# Side-chain replacements in an antibody Fv against mouse fetuin-A

The target is a cystatin-type domain of mouse alpha-2-HS-glycoprotein (fetuin-A): KLCPRCPLLTPFNDTNVVHTVNTALAAFNTQNNGTYFKLVEISRAQNVPLPVSTLVEFVIAATDCTAKEVTDPAKCNLLAEKQHGFCKANLMHNLGGEEVSVACKLF

The starting binder is an antibody Fv: VH: QVQLVQSGAEVKKPGASVKVSCKGSGYTFTDLNMHWVRQAPGQRLEWIGEINPDWGFTKYNQKFKGRVTLTVDISASTAYMELSSLRSEDTAVYYCARINYDGALDIWGQGTLVTVSS VL: DVVMTQSPLSLPVTPGEPASISCRSSQSLLYKDGYNILNWYLQKPGQSPQLLIYGASNRFSGVPDRFSGSGSGTDFTLKISRVEAEDVGVYYCMQSLQFPYTFGQGTKVEIK

The site spans a strand surface and neighbouring loops. On the strands, VH Trp55 and VH Phe57 lie against target Leu55, flanked by salt bridges from VH Asp54 to target Arg44 and from VH Lys59 to target Glu99. CDR-H3 meets the target's N-terminal loop around Arg5, and VL covers the target loop containing Leu50.

Numbering is sequential along each chain. Binder residues are labelled VH or VL, and unlabelled residues belong to the target. All structures, gains, losses and ties are computed, not measured.

## CDR-H2, CDR-H3 and the surfaces they cover

The first variant, VH Gly103 to Asp with VL Ile37 to Phe, is a far poorer predicted binder than the start. Both original residues touch Leu50, so crowding is possible, but no reliable pose is available to confirm it.

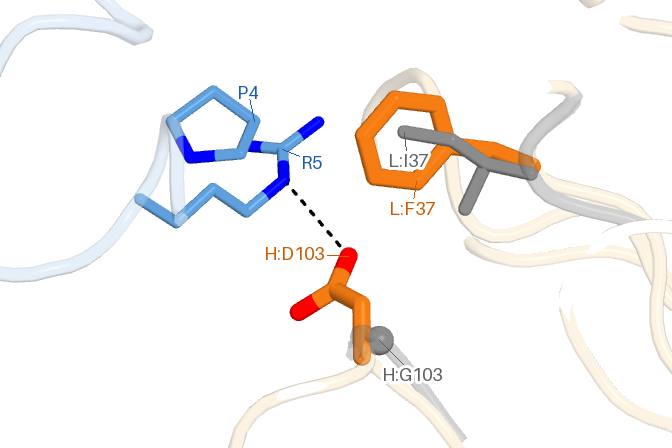
VH Gly103 to Asp and VL Ile37 to Phe near Pro4 and Arg5, with the old binder overlaid on the new pose, old side chains gray, new ones orange and target residues blue. The close-ups each come from a single predicted structure, whose polar contacts are dashed; the text follows the consensus of the predictions, so the two can differ.

With VH Trp55 to Ile and VH Lys59 to His, predicted affinity decreases sharply. The new contacts are uncertain, but the replacements remove a broad ring spanning Arg44, Gln46, Leu55, Val56 and Glu57, along with the charged partner of Glu99.

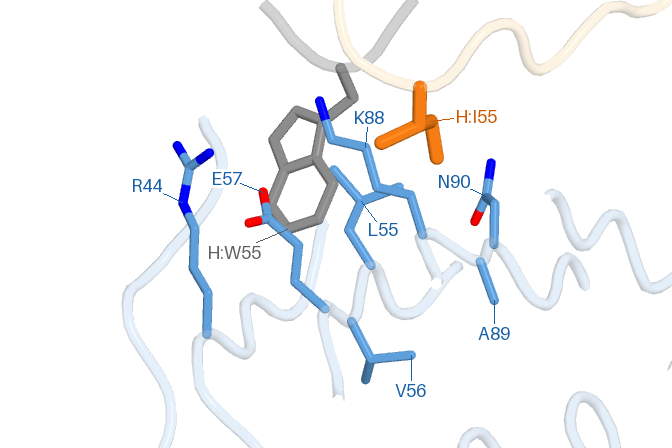
VH Trp55 to Ile beside Arg44, Leu55 and Glu57.

Combining VH Asn52 to Arg, VH Tyr101 to Trp, VH Gly103 to Thr and VL Ile37 to Phe is predicted to be very harmful. All four add bulk at the interface, though the complex is too uncertain to locate a fault.

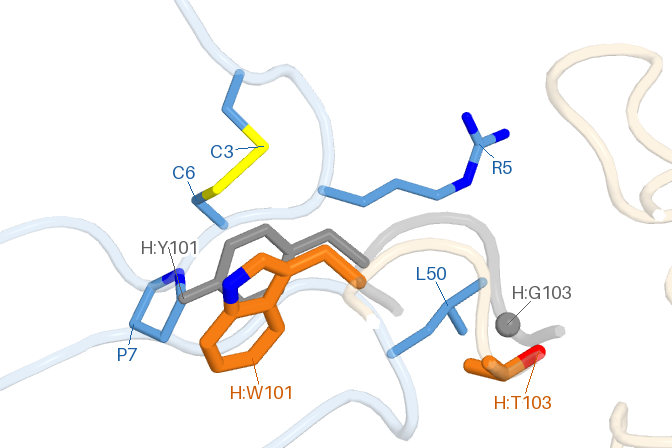
VH Tyr101 to Trp and VH Gly103 to Thr near Cys3, Arg5, Pro7 and Leu50.

VH Trp55 to Phe with VH Asp102 to Trp gives a better predicted binder, which becomes the incumbent, or best design so far. VH Phe55 keeps the strand packing without the hydrogen bond to Gln46, while VH Trp102 gives up a salt bridge to Arg5 and only grazes Leu2 and Pro4. The gain may come from a shift in pose: VH Ile99 now lies against Arg5, VH Tyr101 bonds to it backbone to backbone, and VL Tyr31 trades Pro49 and Val52 for Leu2.

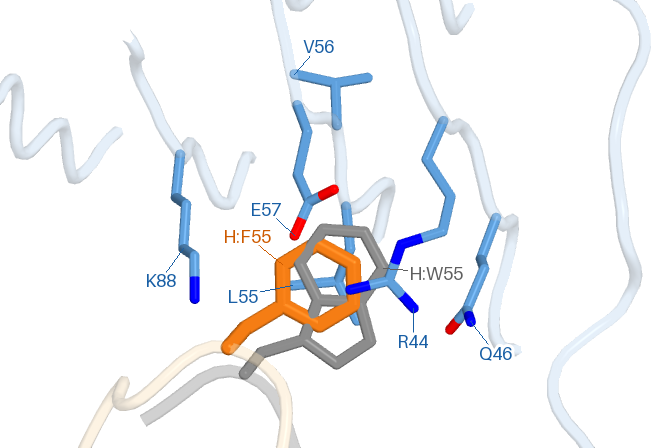
VH Trp55 to Phe among Arg44, Gln46, Leu55 and Glu57.

Predicted affinity decreases with VH Asn52 to Arg, VH Phe55 to Trp, VH Tyr101 to Ser and VH Gly103 to Asp. VH Arg52 reaches Leu55 and VH Asp103 pairs with Arg5, but VH Ser101 retains only its backbone bond. Losing the ring over Cys3, Cys6 and Pro7 may outweigh the additions.

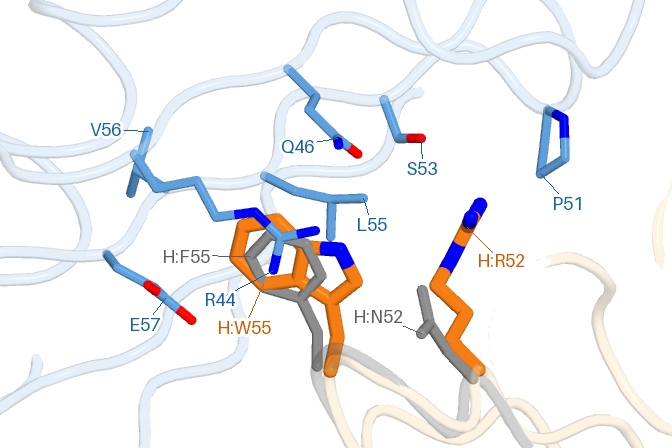
VH Phe55 to Trp and VH Asn52 to Arg near Gln46, Pro51 and Leu55.

VH Asp54 to Trp with VH Ile99 to Trp is far inferior by the score. Large rings replace the acid paired with Arg44 and the compact side chain against Arg5, and no dependable pose emerges.

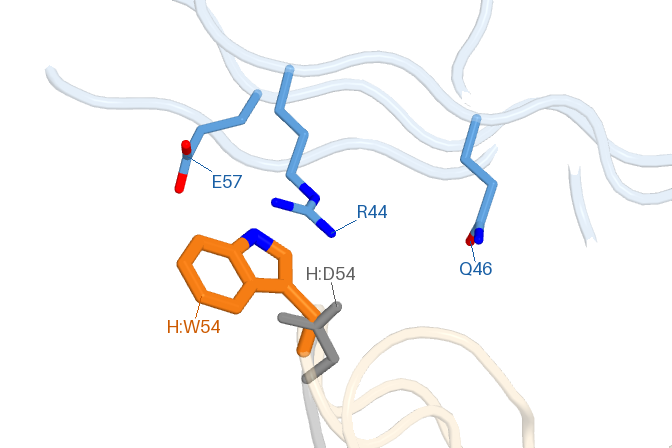
VH Asp54 to Trp beside Arg44, Gln46 and Glu57.

Pairing VH Phe55 to Lys with VL Lys32 to Trp yields a much poorer predicted binder. Its placement is uncertain, but a flexible, charged lysine is plausibly a poor substitute for a ring lying across the strands.

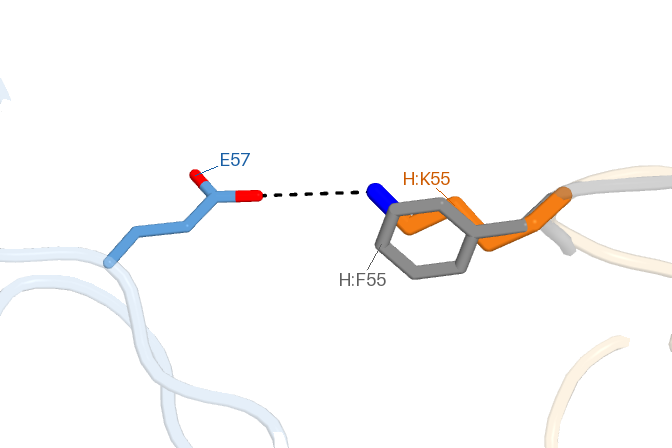
VH Phe55 to Lys near Glu57, with the old binder overlaid on the new pose.

## Around Arg5 and the N-terminal loop

VH Tyr101 to Trp with VL Gln98 to Glu is predicted to be harmful. The larger ring keeps its loop contacts and adds packing against Arg5, while VL position 98 has no persistent partner before or after. VL Phe99 loses Pro51, which may contribute.

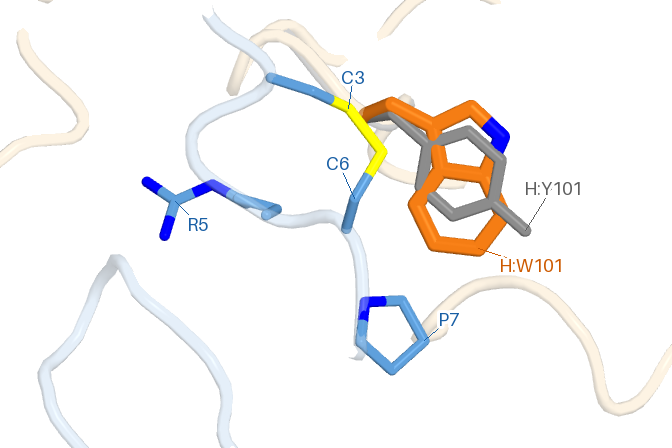
VH Tyr101 to Trp against Cys3, Arg5, Cys6 and Pro7.

Together, VH Asn33 to Glu, VH Ile99 to Ser, VH Tyr101 to Trp and VH Gly103 to Thr greatly decrease predicted affinity. Arg5 gains a salt bridge from VH Glu33 but loses packing from VH position 99 and a hydrogen bond from VL Tyr101. The added charge pair apparently cannot offset the disruption around it.

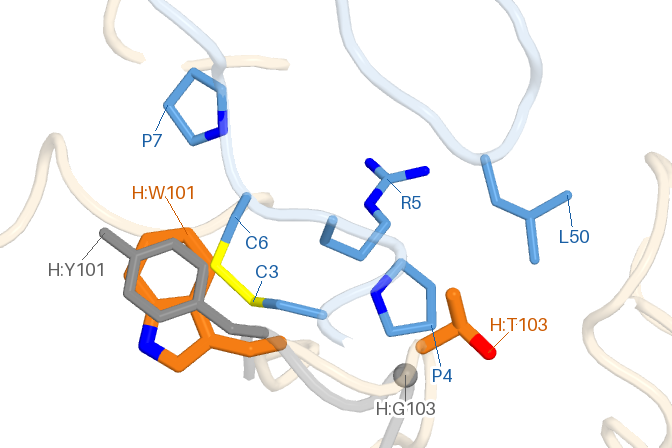
VH Tyr101 to Trp and VH Gly103 to Thr beside Cys3 through Pro7 and Leu50.

With VH Phe55 to Trp and VL Ser96 to Asp, predicted affinity increases slightly, and both replacements are carried forward. The indole restores the hydrogen bond to Gln46, which phenylalanine cannot donate. VL position 96, previously just brushing Leu50, now holds Arg5 through a salt bridge and a backbone hydrogen bond. VL Tyr31 also regains Pro49. Either replacement could account for the gain.

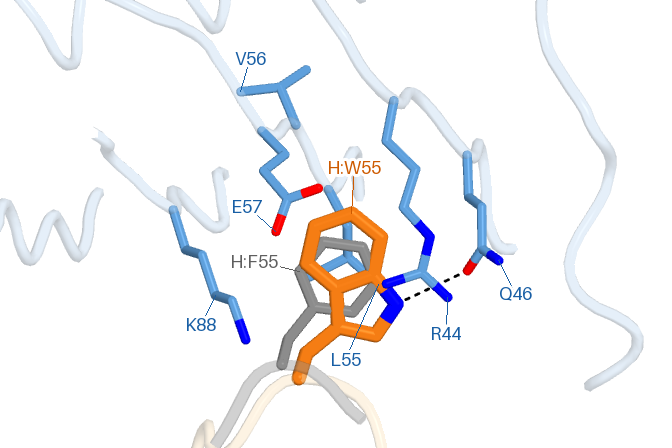
VH Phe55 to Trp among Arg44, Gln46, Leu55 and Glu57.

VH Asn100 to Trp with VH Gly103 to Tyr is inferior to this incumbent by the score. Neither ring makes more than glancing contact with Arg5, and VH Tyr101 loses its backbone bond to that residue, suggesting that the bulk disturbs the fit between the loops.

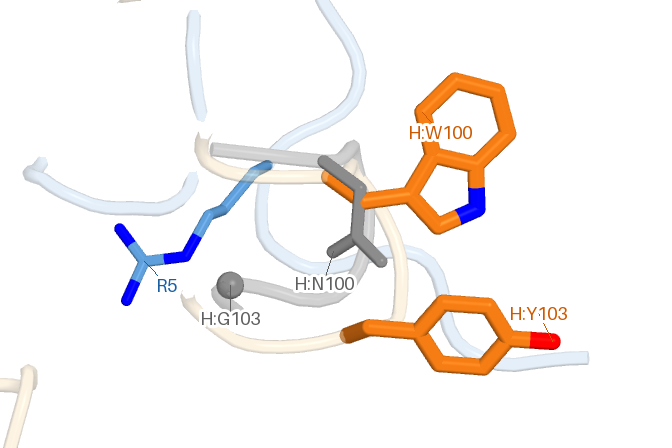
VH Asn100 to Trp and VH Gly103 to Tyr near Arg5.

## The strand surface

A variant with VH Phe57 to Ile, VH Asn100 to Glu, VH Tyr101 to Val and VL Lys32 to Trp is a far poorer predicted binder. VH Ile57 keeps Leu55 and Asn90 but no longer reaches Lys88, Ala89 or Ser101, and VH Val101 loses Pro7. The branched side chains probably cover these surfaces less well than rings.

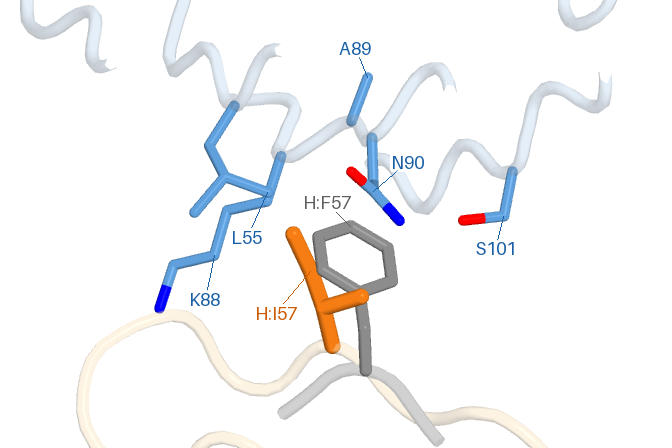
VH Phe57 to Ile beside Leu55, Lys88, Ala89, Asn90 and Ser101.

Predicted affinity decreases steeply with VH Trp55 to Glu and VH Gly103 to Asp. VH Glu55 forfeits the ring's packing and puts a negative charge near Glu57, while the bridge from VH Asp54 to Arg44 breaks. New salt bridges to Arg5 from VH Asp103 and VH Glu50 appear insufficient to compensate.

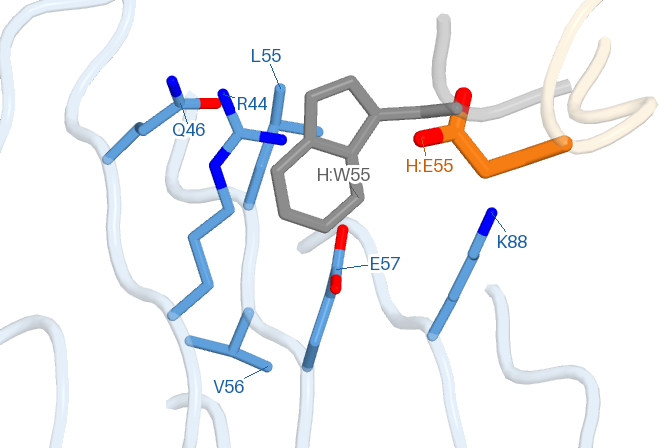
VH Trp55 to Glu near Arg44, Glu57 and Lys88.

The set VH Asp54 to Tyr, VH Lys59 to Tyr, VH Tyr101 to Arg and VL Tyr31 to Met is predicted to be very harmful. VH Arg101 preserves the loop contacts, so the cause may lie elsewhere. Both strand salt bridges give way to hydrogen bonds and packing, VH Trp55 loses Arg44 and Gln46, and VL Met31 lacks the tyrosine's contacts with Leu2 and Pro49.

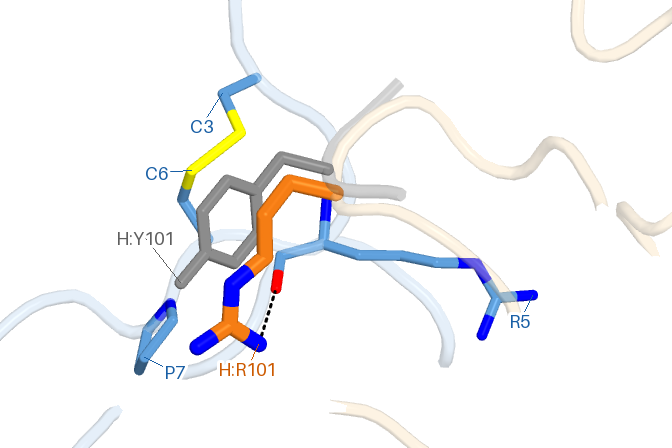
VH Tyr101 to Arg against Cys3, Arg5, Cys6 and Pro7.

## CDR-H3 and CDR-L3

VH Met34 to Leu with VH Ile99 to Leu is predicted to be harmless but no clear help, so the incumbent stays. VH Leu99 lies against Arg5 as its isomer does, and VH position 34 makes no lasting target contact.

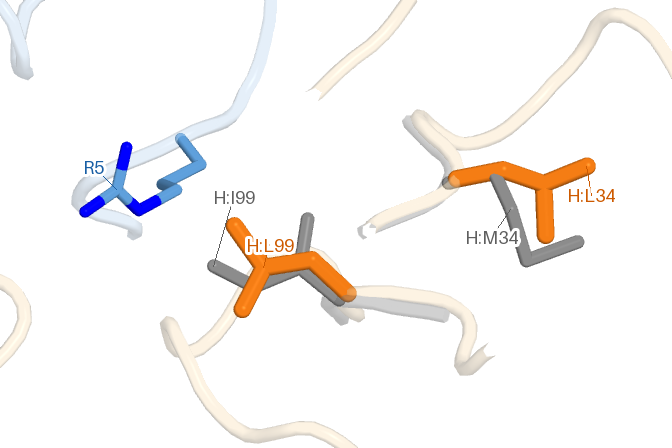
VH Ile99 to Leu and VH Met34 to Leu, shown with Arg5.

VH Met34 to Leu and VH Ile99 to Leu, now joined by VL Phe60 to Ala and VL Phe99 to Tyr, give a slightly better predicted binder. All four enter the incumbent. Comparison with the preceding variant points to the VL pair, but the contacts do not explain the gain: VL Tyr99 keeps Pro51 and Met92, and VL position 60 has no stable target partner.

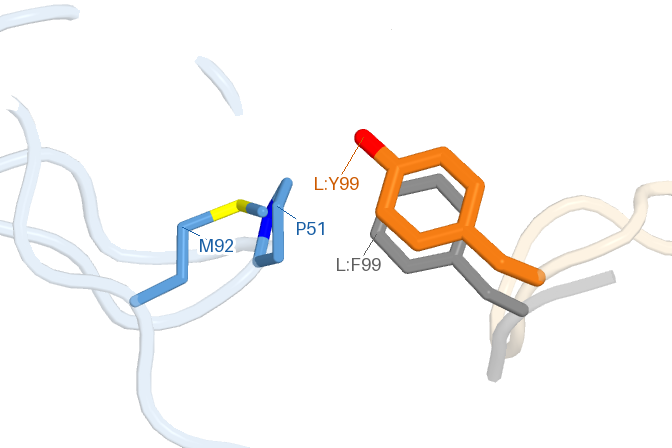
VL Phe99 to Tyr against Pro51 and Met92.

The combination of VH Trp55 to Phe, VH Trp102 to Glu, VL Gln98 to Tyr and VL Tyr99 to Asn is far inferior by the score. No trustworthy pose results. Since an earlier incumbent accommodates VH Phe55, losing the ring against Pro51 and Met92 is a plausible cause, though not an isolated one.

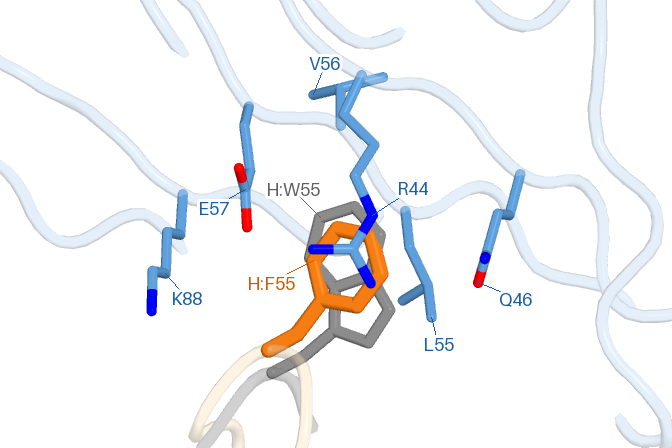
VH Trp55 to Phe near Arg44, Gln46, Leu55 and Glu57.

Predicted affinity decreases slightly with VH Leu99 to Ser, VH Tyr101 to Trp, VH Gly103 to Thr and VL Asp33 to Asn. VH Ser99 loses Arg5, and VL Leu97 loses Leu50. VL Asp96 now also packs against Arg5, which may soften the loss relative to the earlier variant sharing these VH residues, although other positions differ too.

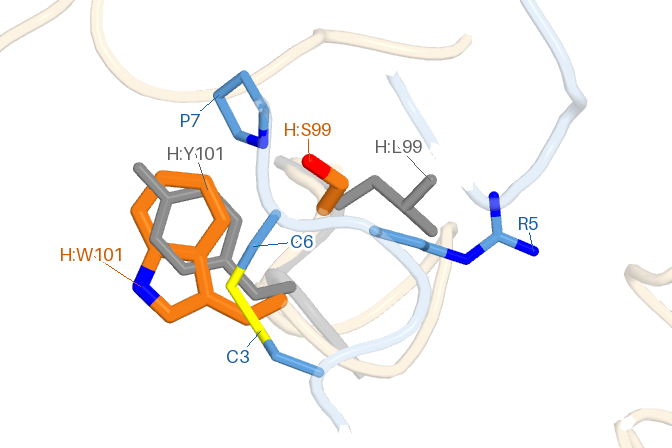
VH Tyr101 to Trp and VH Leu99 to Ser near Cys3, Arg5, Cys6 and Pro7.

VH Tyr101 to Trp with VH Trp102 to Asp leaves predicted affinity about unchanged and is not carried forward. VH Trp101 maintains the loop packing and backbone bond, while VH Asp102 only skims Pro4. In this background, tryptophan at VH position 102 seems dispensable.

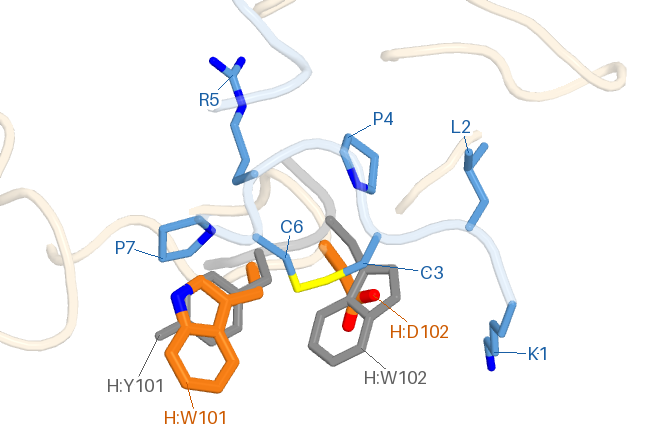
VH Tyr101 to Trp and VH Trp102 to Asp beside Lys1 through Pro7.

## The whole interface

The best design carries VH Met34 to Leu, VH Ile99 to Leu, VH Asp102 to Trp, VL Phe60 to Ala, VL Ser96 to Asp and VL Phe99 to Tyr. It is a far better predicted binder than the start, with a confidently modelled interface.

Its sequence is: VH: QVQLVQSGAEVKKPGASVKVSCKGSGYTFTDLNLHWVRQAPGQRLEWIGEINPDWGFTKYNQKFKGRVTLTVDISASTAYMELSSLRSEDTAVYYCARLNYWGALDIWGQGTLVTVSS VL: DVVMTQSPLSLPVTPGEPASISCRSSQSLLYKDGYNILNWYLQKPGQSPQLLIYGASNRASGVPDRFSGSGSGTDFTLKISRVEAEDVGVYYCMQDLQYPYTFGQGTKVEIK

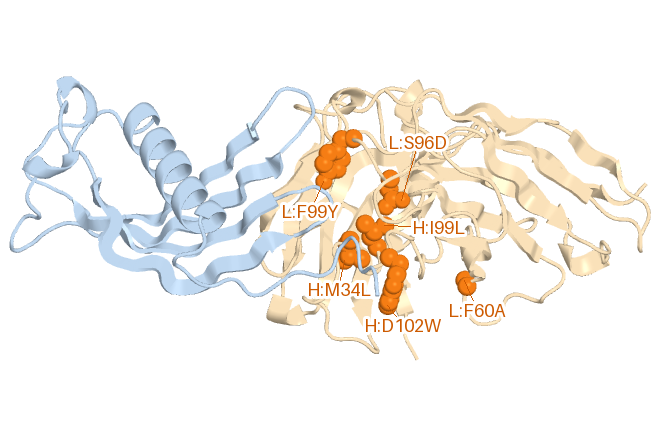
The final complex, with the target pale blue, the binder pale orange and side chains that differ from the start as orange spheres.

On the strands, the predictions favor aromatic rings at VH positions 55 and 57, flanked by VH Asp54 and VH Lys59 to pair with Arg44 and Glu99. At the N-terminal loop, they favor a ring at VH position 101 over Cys3, Cys6 and Pro7. Arg5 is best served by that residue's backbone, isoleucine or leucine at VH position 99, an acid at VL position 96 and a hydrogen bond from VL Tyr101. VL Tyr31 and VL Tyr35 cover Leu2 and Pro4, aliphatic VL Ile37 and VL Leu97 meet Leu50, and a ring at VL position 99 spans Pro51 and Met92.

Because replacements come in groups, these preferences are inferences. The predictions argue against charged or smaller aliphatic residues in place of the strand-facing rings, against removing the flanking salt bridges, and against enlarging VH Gly103. They favor a new charge pair with Arg5 only where the surrounding packing survives.